Mutating a minibinder against a cupin domain protein

The starting design was a 91-residue minibinder that laid its second helix and a later loop against the strands and loops of its target, an (S)-ureidoglycine aminohydrolase cupin domain-containing protein. Every structure and every effect on binding described here came from computation, not experiment.

Target sequence: MKNDQSRLVRIDAGPMKNPVPGKPRRPLSGDAAFRTVTAFEGNGGKAEAGVWESTAGVFQSNTTGYIEFGYIVEGSARLVDPDGTVHELTVGEAFVMPEGYTGRWEVDQFVKKIYFITRM

Starting binder: REEQRREYRDALREARRLLRRAARLPDGPERERLRAEARALLRYAVGVYNFYFPDDPEAAAYFASFGLDPAEMFPDDHPVSVQAGVDRLAQ

Predicted structure:
């Protein structure tokens, strides 16, 4: 079957190699700049894992169509829920944004995460 | 600015070329290699759009000429989703 073709994929959260640039779709303040490395794609493109980082800025989060697990590996950020609840996220803290989460990211300086998403 | 415009144009053309070649191959390592290279080029093209040309009508029209809508591929706070784009480019 496929177990002889299965290989563990390691995610390297160190210095990024060939990152893809980006910016928030819905910025609220500042000039956040994203850099992303996709380490894994599976399940026909519905599963993805990688490393993402952002410079300072505030921007909306919207996970319509996917669920995200994330784990902070460098820096810090806040995720703020629609009702105003603030979640401080620092190195070593994990989170899940359920499908349809509409909070916001607040990055004072820098944040880097590893992530896994599954798309619907 | 002109350099980055050439970059997304070149990346889109090359991604489509690779996918059309892959479509003529049987399933196997060569087909998968071409498809992986095309996905990387497509991610890069949309990233360049996202960073340098958000809401630029010329860029949006160029993506549309490949059957692509970069807003659909450019989620609010996450990496580019390329799977739908790969399917559209292969046509």
């Amino acid at each position: 079957m496929k177990n002889d073709q299965s290989r563990l994929v390691r995610i390297d959260a160190g210095p990024m190699k060939n990152p893809v640039p980006g910016k928030p779709r819905r910025p609220l303040s500042g000039d956040a700049a994203f850099r992303t490395v996709t380490a894994f794609e599976g399940n026909g493109g519905k599963a993805e894992a990688g490393v993402w980082e952002s410079t300072a800025g505030v921007f909306q989060s919207n996970t319509t169509g996917y669920i995200e697990f994330g784990y902070i590996v460098e820096g810090s950020a806040r995720l703020v829920d629609p009702d105003g609840t603030v979640h401080e996220l620092t190195v070593g803290e994990a989170f899940v944004m359920p499908e349809g989460y509409t909070g916001r990211w607040e990055v004072d300086q820098f944040v880097k995460k590893i992530y896994f998403i599954t798309r619907m | 600015r002109e350099e980055q415009r050439r970059e997304y144009r070149d990346a889109l053309r090359e991604a489509r070329r690779l996918l059309r070649r892959a479509a003529r191959l049987p399933d196997g390592p060569e087909r998968e290699r071409l498809r992986a290279e095309a996905r990387a080029l497509l991610r890069y093209a949309v990233g360049v759009y996202n960073f340098y040309f958000p809401d630029d009508p010329e860029a949006a029209a160029y993506f549309a000429s490949f059957g692509l809508d970069p807003a659909e591929m450019f989620p609010d706070d996450h990496p580019v989703s390329v799977q739908a784009g790969v399917d559209r480019l292969a046509q």

On the binder's helix, Arg39 and Arg43 formed salt bridges with target Glu41, while Tyr44, Asn50 and Phe51 lay along target Pro21 to Lys23. In the binder's loop, Phe74 and Asp76 met target Arg25, and Asp77 and His78 reached an aromatic patch including target Tyr66, Trp105 and Tyr115. Each round mutated the best binder so far, called the reference, and was judged against it.

Round 1 combined Gly47→Ala, Asn50→Arg and Asp77→Gly. Gly47 had grazed target Val20 and Pro21, Asn50 had hydrogen-bonded to the target's Lys23 backbone, and Asp77 to target Ser61, Tyr66 and Trp105. The set was predicted to destabilize the complex severely, and no reliable pose emerged. Glycine cannot replace aspartate's side-chain bonds, though any of the three changes could have been responsible.

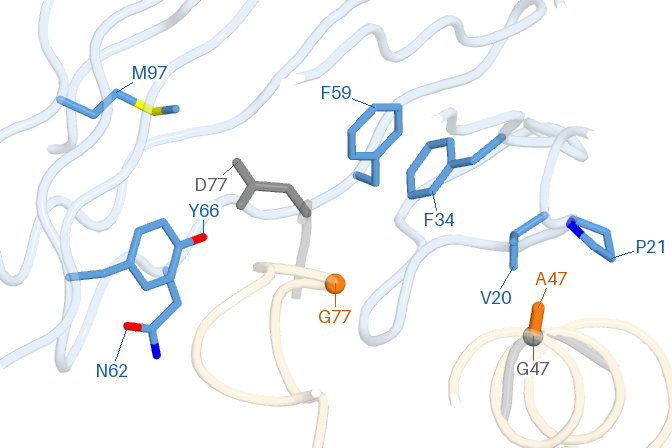
Asp77→Gly and Gly47→Ala overlaid on the reference pose near target Val20, Pro21 and Tyr66, with old side chains gray, new ones orange and target residues blue. Here and below, any dashes link polar atoms that lie close in one sampled model; the description keeps to bonds found in a majority of the models.

Round 2 tried Arg43→Tyr, Asp77→Leu and His78→Leu. Arg43 had paired with target Glu41, Asp77 had bonded into the aromatic patch, and His78 had hydrogen-bonded to target Glu68. Strong destabilization was predicted. The binder could not be placed with confidence, perhaps because three polar anchors disappeared together.

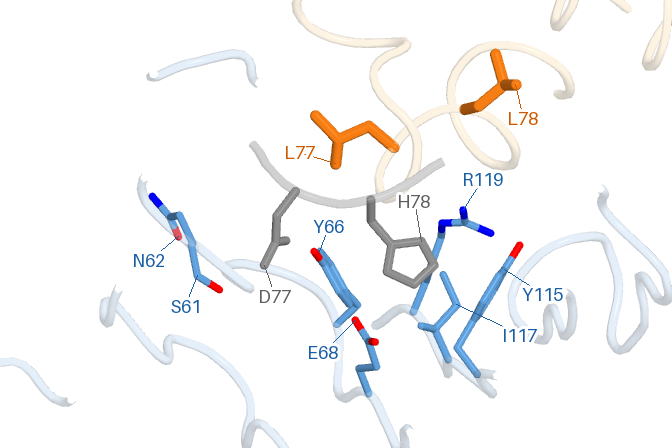
Asp77→Leu and His78→Leu overlaid on the reference pose beside target Tyr66, Glu68 and Tyr115.

In round 3 came Arg39→Glu, Tyr44→Ile and Pro75→Ala. Arg39 had bridged to target Glu41, Tyr44 had rested on target Pro21, and Pro75 had brushed target Arg25. These were predicted to destabilize the complex greatly. No trustworthy arrangement was found; turning the attraction to target Glu41 into repulsion is one plausible cause.

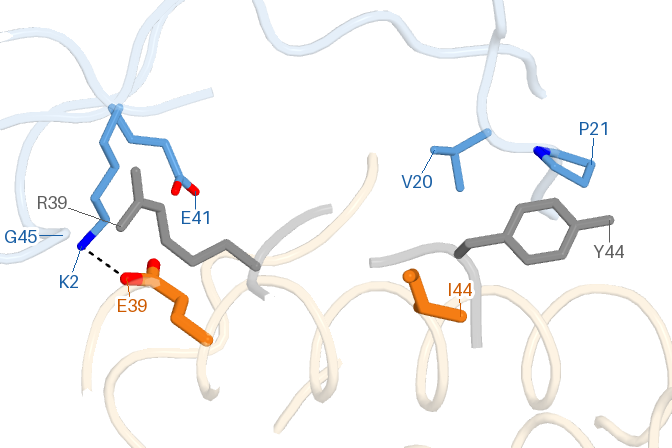
Arg39→Glu and Tyr44→Ile with target Val20, Pro21 and Glu41.

Round 4 made Phe51→Glu alone, replacing a ring that lay against target Pro21, Gly22, Lys23 and Ala33. It was predicted to destabilize the complex sharply and left no dependable pose. A carboxylate, costly to strip of water, probably suited this mostly nonpolar contact poorly.

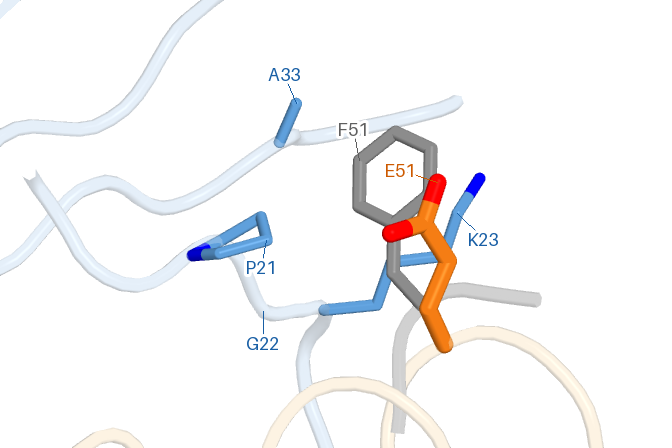
Phe51→Glu against target Pro21, Gly22, Lys23 and Ala33.

Round 5 brought Arg39→Tyr, Val48→Phe and Asp77→Leu. Arg39 had paired with target Glu41, Val48 had skimmed target Pro21, and Asp77 had sat against target Phe59 and Ser61. The prediction was a much less stable complex, with the binder's position unresolved. Removing charged contacts from both helix and loop may have been too much.

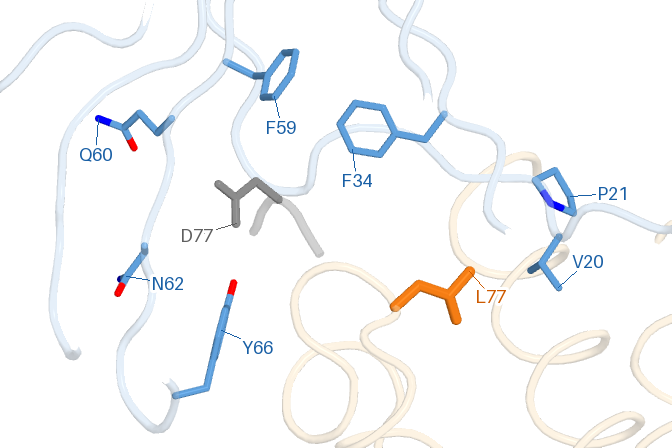
Asp77→Leu overlaid on the reference pose near target Phe34, Phe59 and Tyr66.

Round 6, still on the starting design, introduced Asn50→Ser, Asp77→Glu and Val82→Ser. Asn50 had bonded to the target's Lys23 backbone, Asp77 to target Ser61, Tyr66 and Trp105, and Val82 had just reached target Glu41. The trio was predicted to stabilize the complex greatly and became the reference. Ser50 kept the backbone bond, and Ser82 made no lasting contact. Glu77 lay against target Phe34, Trp52 and Trp105, hydrogen-bonded to both tryptophans and formed a salt bridge with target Lys113, despite nearing the like charge of target Glu68. Its extra methylene plausibly supplied the reach, but the mutation was not isolated, and contacts shifted elsewhere too.

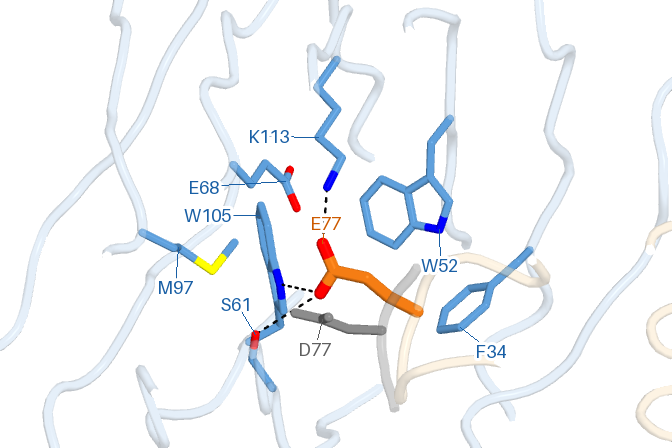
Asp77→Glu among target Phe34, Trp52, Trp105 and Lys113.

Round 7 tested His78→Tyr. The histidine had nestled against target Trp52, Tyr66, Tyr115 and Ile117 while hydrogen-bonding to target Glu68 and Lys113. The swap was predicted to destabilize the complex. Tyrosine retained only the contacts with target Trp52 and Tyr115, suggesting that the smaller imidazole fitted this partly polar site better.

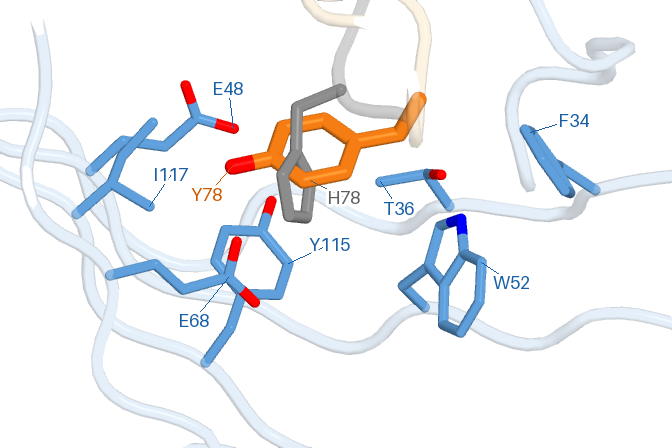
His78→Tyr beside target Trp52, Glu68, Tyr115 and Ile117.

Round 8 combined Glu77→Ser, Val80→Arg and Gln83→Phe. Glu77 had bridged to target Lys113, while Val80 and Gln83 had only grazed target Arg119 and Gly44, respectively. A large destabilization was predicted. Arg80 gained a salt bridge with target Glu48 and Phe83 settled on target Gly45 and Arg119, but Ser77 scarcely reached the aromatic patch. The new contacts apparently could not make up for that loss.

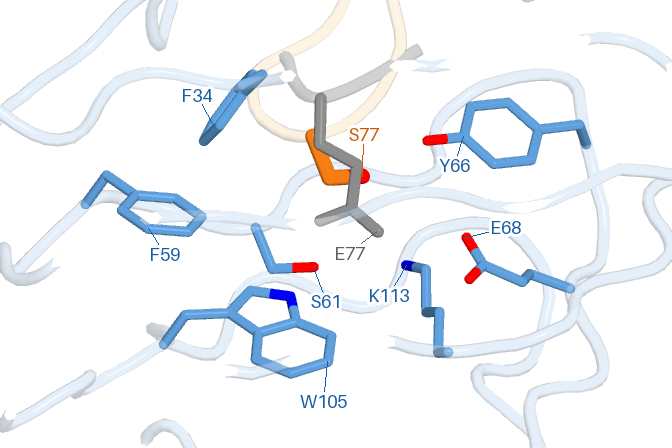
Glu77→Ser with target Phe34, Tyr66, Trp105 and Lys113.

Round 9 tried Ala36→Arg, Pro54→Arg and Pro79→Ile. Ala36 had brushed target Glu41, Pro54 had no steady partner, and Pro79 had lightly touched target Val20 and Thr36. Together they were predicted to stabilize the complex, and all were carried forward. Arg36 leaned on target Glu41, Arg54 hydrogen-bonded to the target's Pro24 backbone, and the Ile79 backbone bonded to target Arg119. Each may have helped by adding a contact where little had existed.

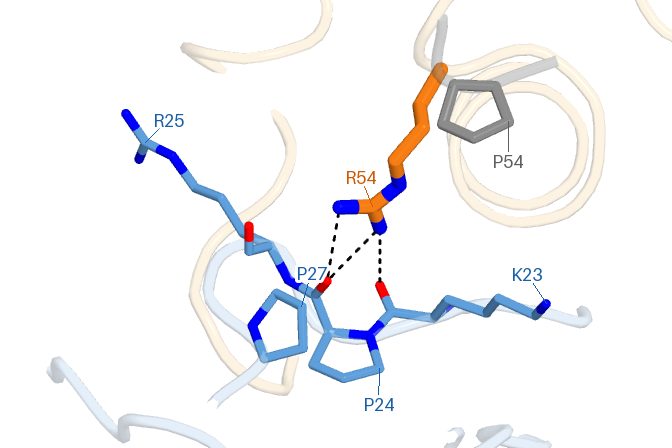
Pro54→Arg near target Lys23, Pro24, Arg25 and Pro27.

Round 10 made Gly47→Ile, Phe51→Met and Phe74→Trp. Gly47 had skimmed target Val20 to Gly22, Phe51 had covered target Pro21 to Lys23 and Ala33, and Phe74 had lain along target Lys23 to Arg25. This was predicted to destabilize the complex heavily. No credible pose remained, possibly because added bulk at binder positions 47 and 74 crowded a close fit.

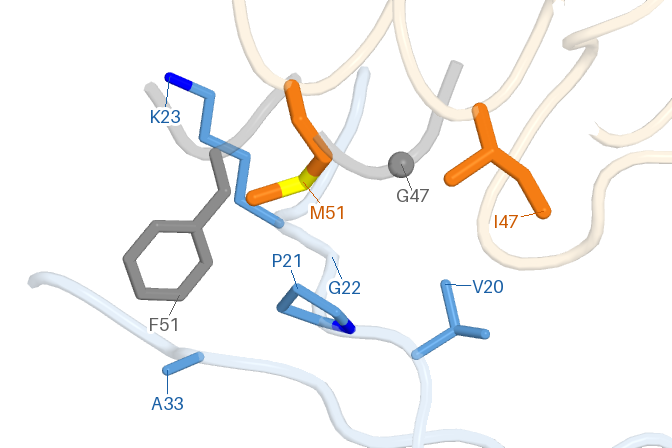
Phe51→Met and Gly47→Ile with target Val20 to Lys23 and Ala33.

In round 11 the mutations were Ser50→Thr, Phe51→Leu and Glu77→Leu. Ser50 and Phe51 had both engaged target Lys23, and Glu77 had bonded to target Trp52, Trp105 and Lys113. The complex was predicted to be far less stable, and its geometry was uncertain. Leucine can reproduce neither a salt bridge nor a flat ring, and either loss could have mattered.

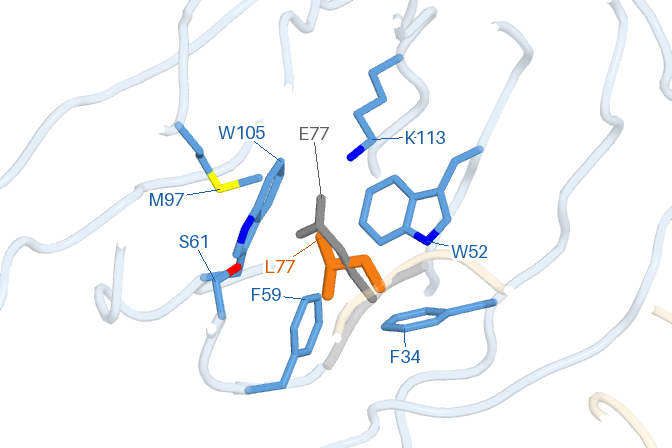
Glu77→Leu among target Phe34, Trp52, Trp105 and Lys113.

Round 12 brought Arg54→Glu, Ala71→Glu and Glu77→Ile. Arg54 had bonded to target Pro24, the Ala71 backbone to target Arg25, and Glu77 to target Lys113 and both tryptophans. They were predicted to destabilize the complex. Glu54 and Glu71 formed salt bridges with target Lys23 and Arg25, respectively, and Ile77 stayed against the aromatic rings without glutamate's polar bonds. Those bonds, along with one that Ser50 lost, may have been worth more than the new pairs.

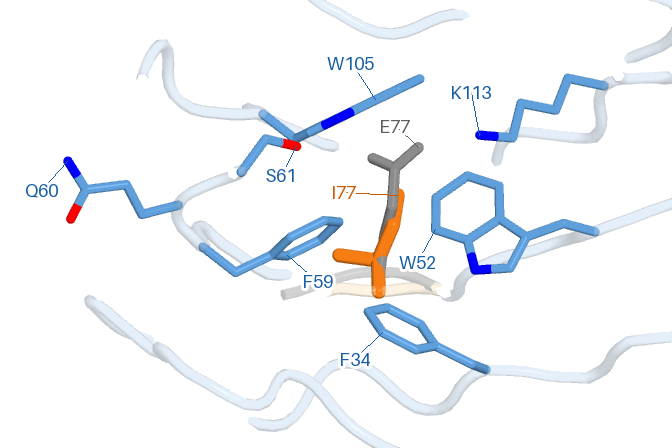
Glu77→Ile beside target Phe34, Trp52, Phe59 and Trp105.

Round 13 combined Arg39→Gln, Phe51→Arg and Glu77→Ser. Arg39 and Glu77 had paired with target Glu41 and Lys113, and Phe51 had covered the surface around target Pro21. Severe destabilization was predicted, with no convincing placement of the binder. Giving up both charge pairs and the ring probably weakened several regions at once.

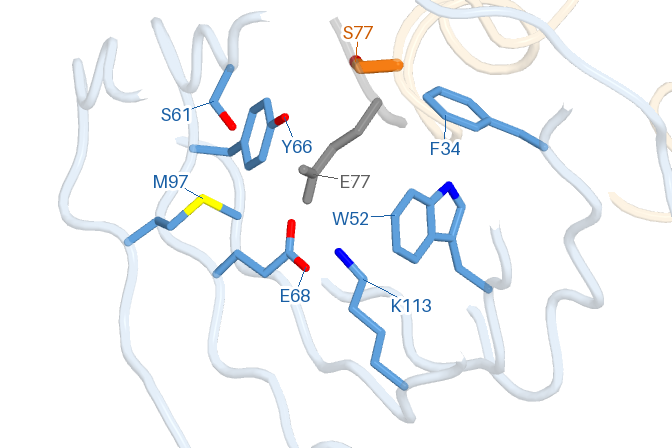
Glu77→Ser near target Trp52, Tyr66, Glu68 and Lys113.

Round 14 introduced Val48→Leu, Arg54→Lys and Phe74→Arg. Val48 had grazed target Pro21, Arg54 had bonded to target Pro24, and Phe74 had rested on target Lys23 to Arg25. These were predicted to destabilize the complex greatly. Leu48 remained marginal, Lys54 lost the hydrogen bond, and Arg74 hardly met target Arg25. A positive charge likely served worse than a ring beside this basic loop.

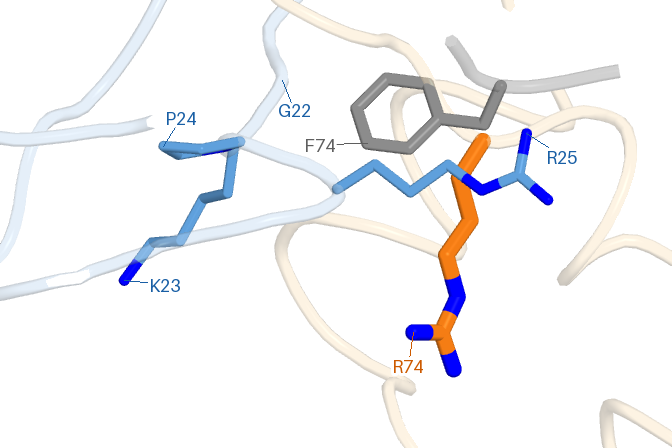
Phe74→Arg along target Gly22, Lys23, Pro24 and Arg25.

Round 15 applied Phe51→Glu to the current reference, where the ring still touched target Pro21 to Lys23 and Ala33. It was predicted to destabilize the complex, though less drastically than in round 4. Glu51 lost target Ala33 but hydrogen-bonded to the target's Gly22 backbone and bridged to target Arg35. The mutations adopted since may have held the pose together, yet polar bonds still seemed a poor trade for the ring.

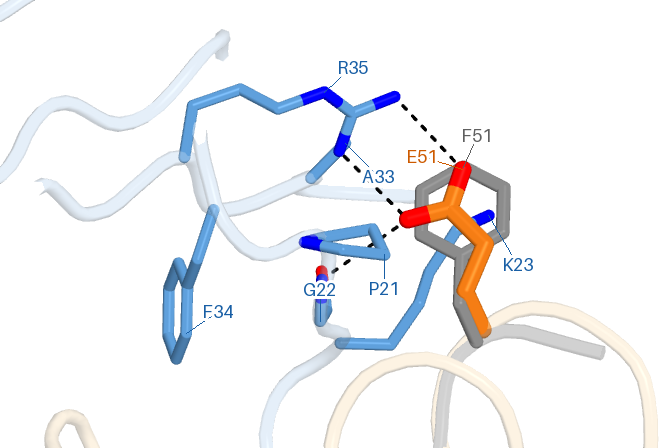
Phe51→Glu with target Pro21, Gly22, Ala33 and Arg35.

Round 16 tested Ser81→Ile, where serine had only brushed target Arg119. The mutation was predicted to stabilize the complex and joined the reference. Ile81 made no persistent contact with the target, so the contacts do not explain the gain.

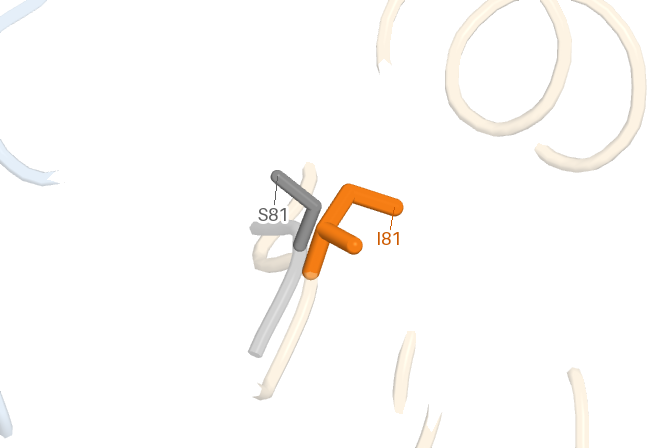
Ser81→Ile, with no target residue close enough to be drawn.

Round 17 made Glu32→Asp, Ser50→Val and Ile79→Tyr. Glu32 had sat near the like charge of target Glu41, Ser50 had bonded to target Lys23, and the Ile79 backbone to target Arg119. The predicted destabilization was large. Asp32 fell out of contact, and Tyr79 kept the backbone bond while adding one to target Pro21. However, Val50 lost its hydrogen bond, and Glu77 lost its backbone bond to target Trp52, which may have outweighed that addition.

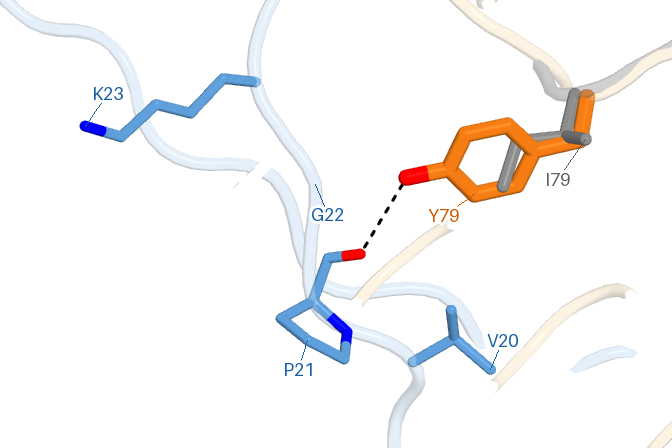
Ile79→Tyr near target Val20, Pro21, Gly22 and Lys23.

Round 18 tried Phe51→Arg, Arg54→Leu and His78→Tyr. Phe51 had covered target Pro21 to Lys23 and Ala33, Arg54 had bonded to target Pro24, and His78 to target Lys113. The combination was predicted to destabilize the complex strongly. Tyr78 did bond to target Glu68 and Lys113 this time, but Arg51 kept only target Pro21 and Gly22, and neither Leu54 nor Ser50 bonded to the target backbone. A looser hold on that stretch probably contributed.

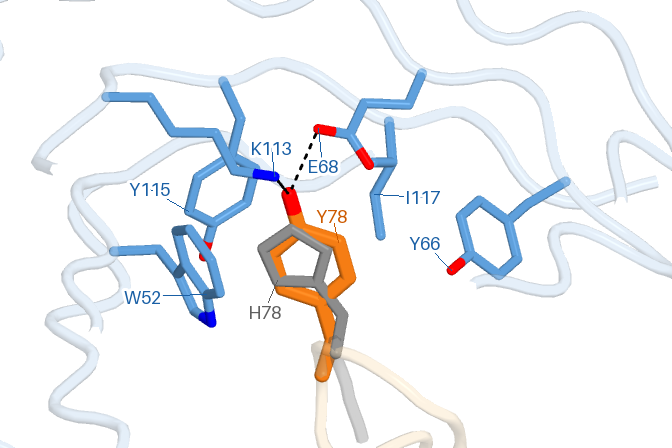
His78→Tyr among target Tyr66, Glu68, Lys113 and Tyr115.

The best design was the reference from round 16, carrying Ala36→Arg, Asn50→Ser, Pro54→Arg, Asp77→Glu, Pro79→Ile, Ser81→Ile and Val82→Ser. It was predicted to form a far more stable complex than the starting design, with a confidently modelled interface.

Final binder: REEQRREYRDALREARRLLRRAARLPDGPERERLRREARALLRYAVGVYSFYFRDDPEAAAYFASFGLDPAEMFPDEHIVISQAGVDRLAQ

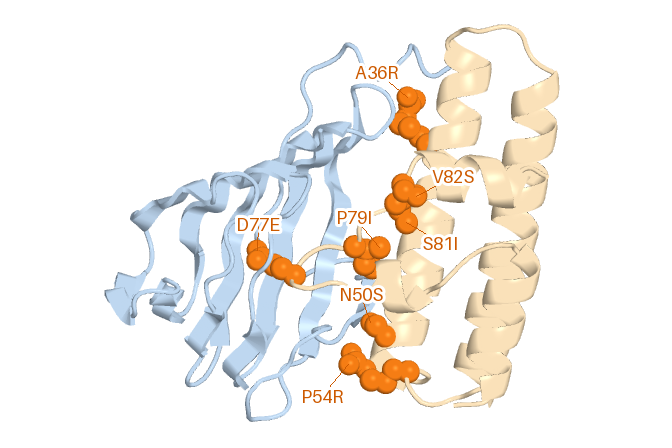
The whole final complex, with the target pale blue, the binder pale orange and side chains that differ from the start as orange spheres.

In the binder's loop, the predictions favored side chains that combined packing with polar bonds: glutamate at 77, long enough to reach target Lys113 beside target Trp52 and Trp105, and histidine at 78 against target Tyr115 and Ile117. Along target Pro21 to Arg26, they favored phenylalanines at binder positions 51 and 74, with a small hydrogen-bonding residue at 50 and arginine at 54 engaging the target backbone. Binder Asp76, never varied, paired with target Arg26. Around target Glu41, the preferred binder had arginines at 36, 39 and 43. It also carried isoleucines at 79 and 81, the latter for no evident structural reason.

The predictions argued against a charge at binder position 51, tyrosine at 78, a tiny or purely hydrophobic residue at 77, arginine at 74, and removing the arginines facing target Glu41. Only positions 51, 78 and 81 were changed alone, so the other preferences are inferred from combinations. Overall, the predictions favored adding contacts while preserving these anchors, since new salt bridges never made up for a lost one.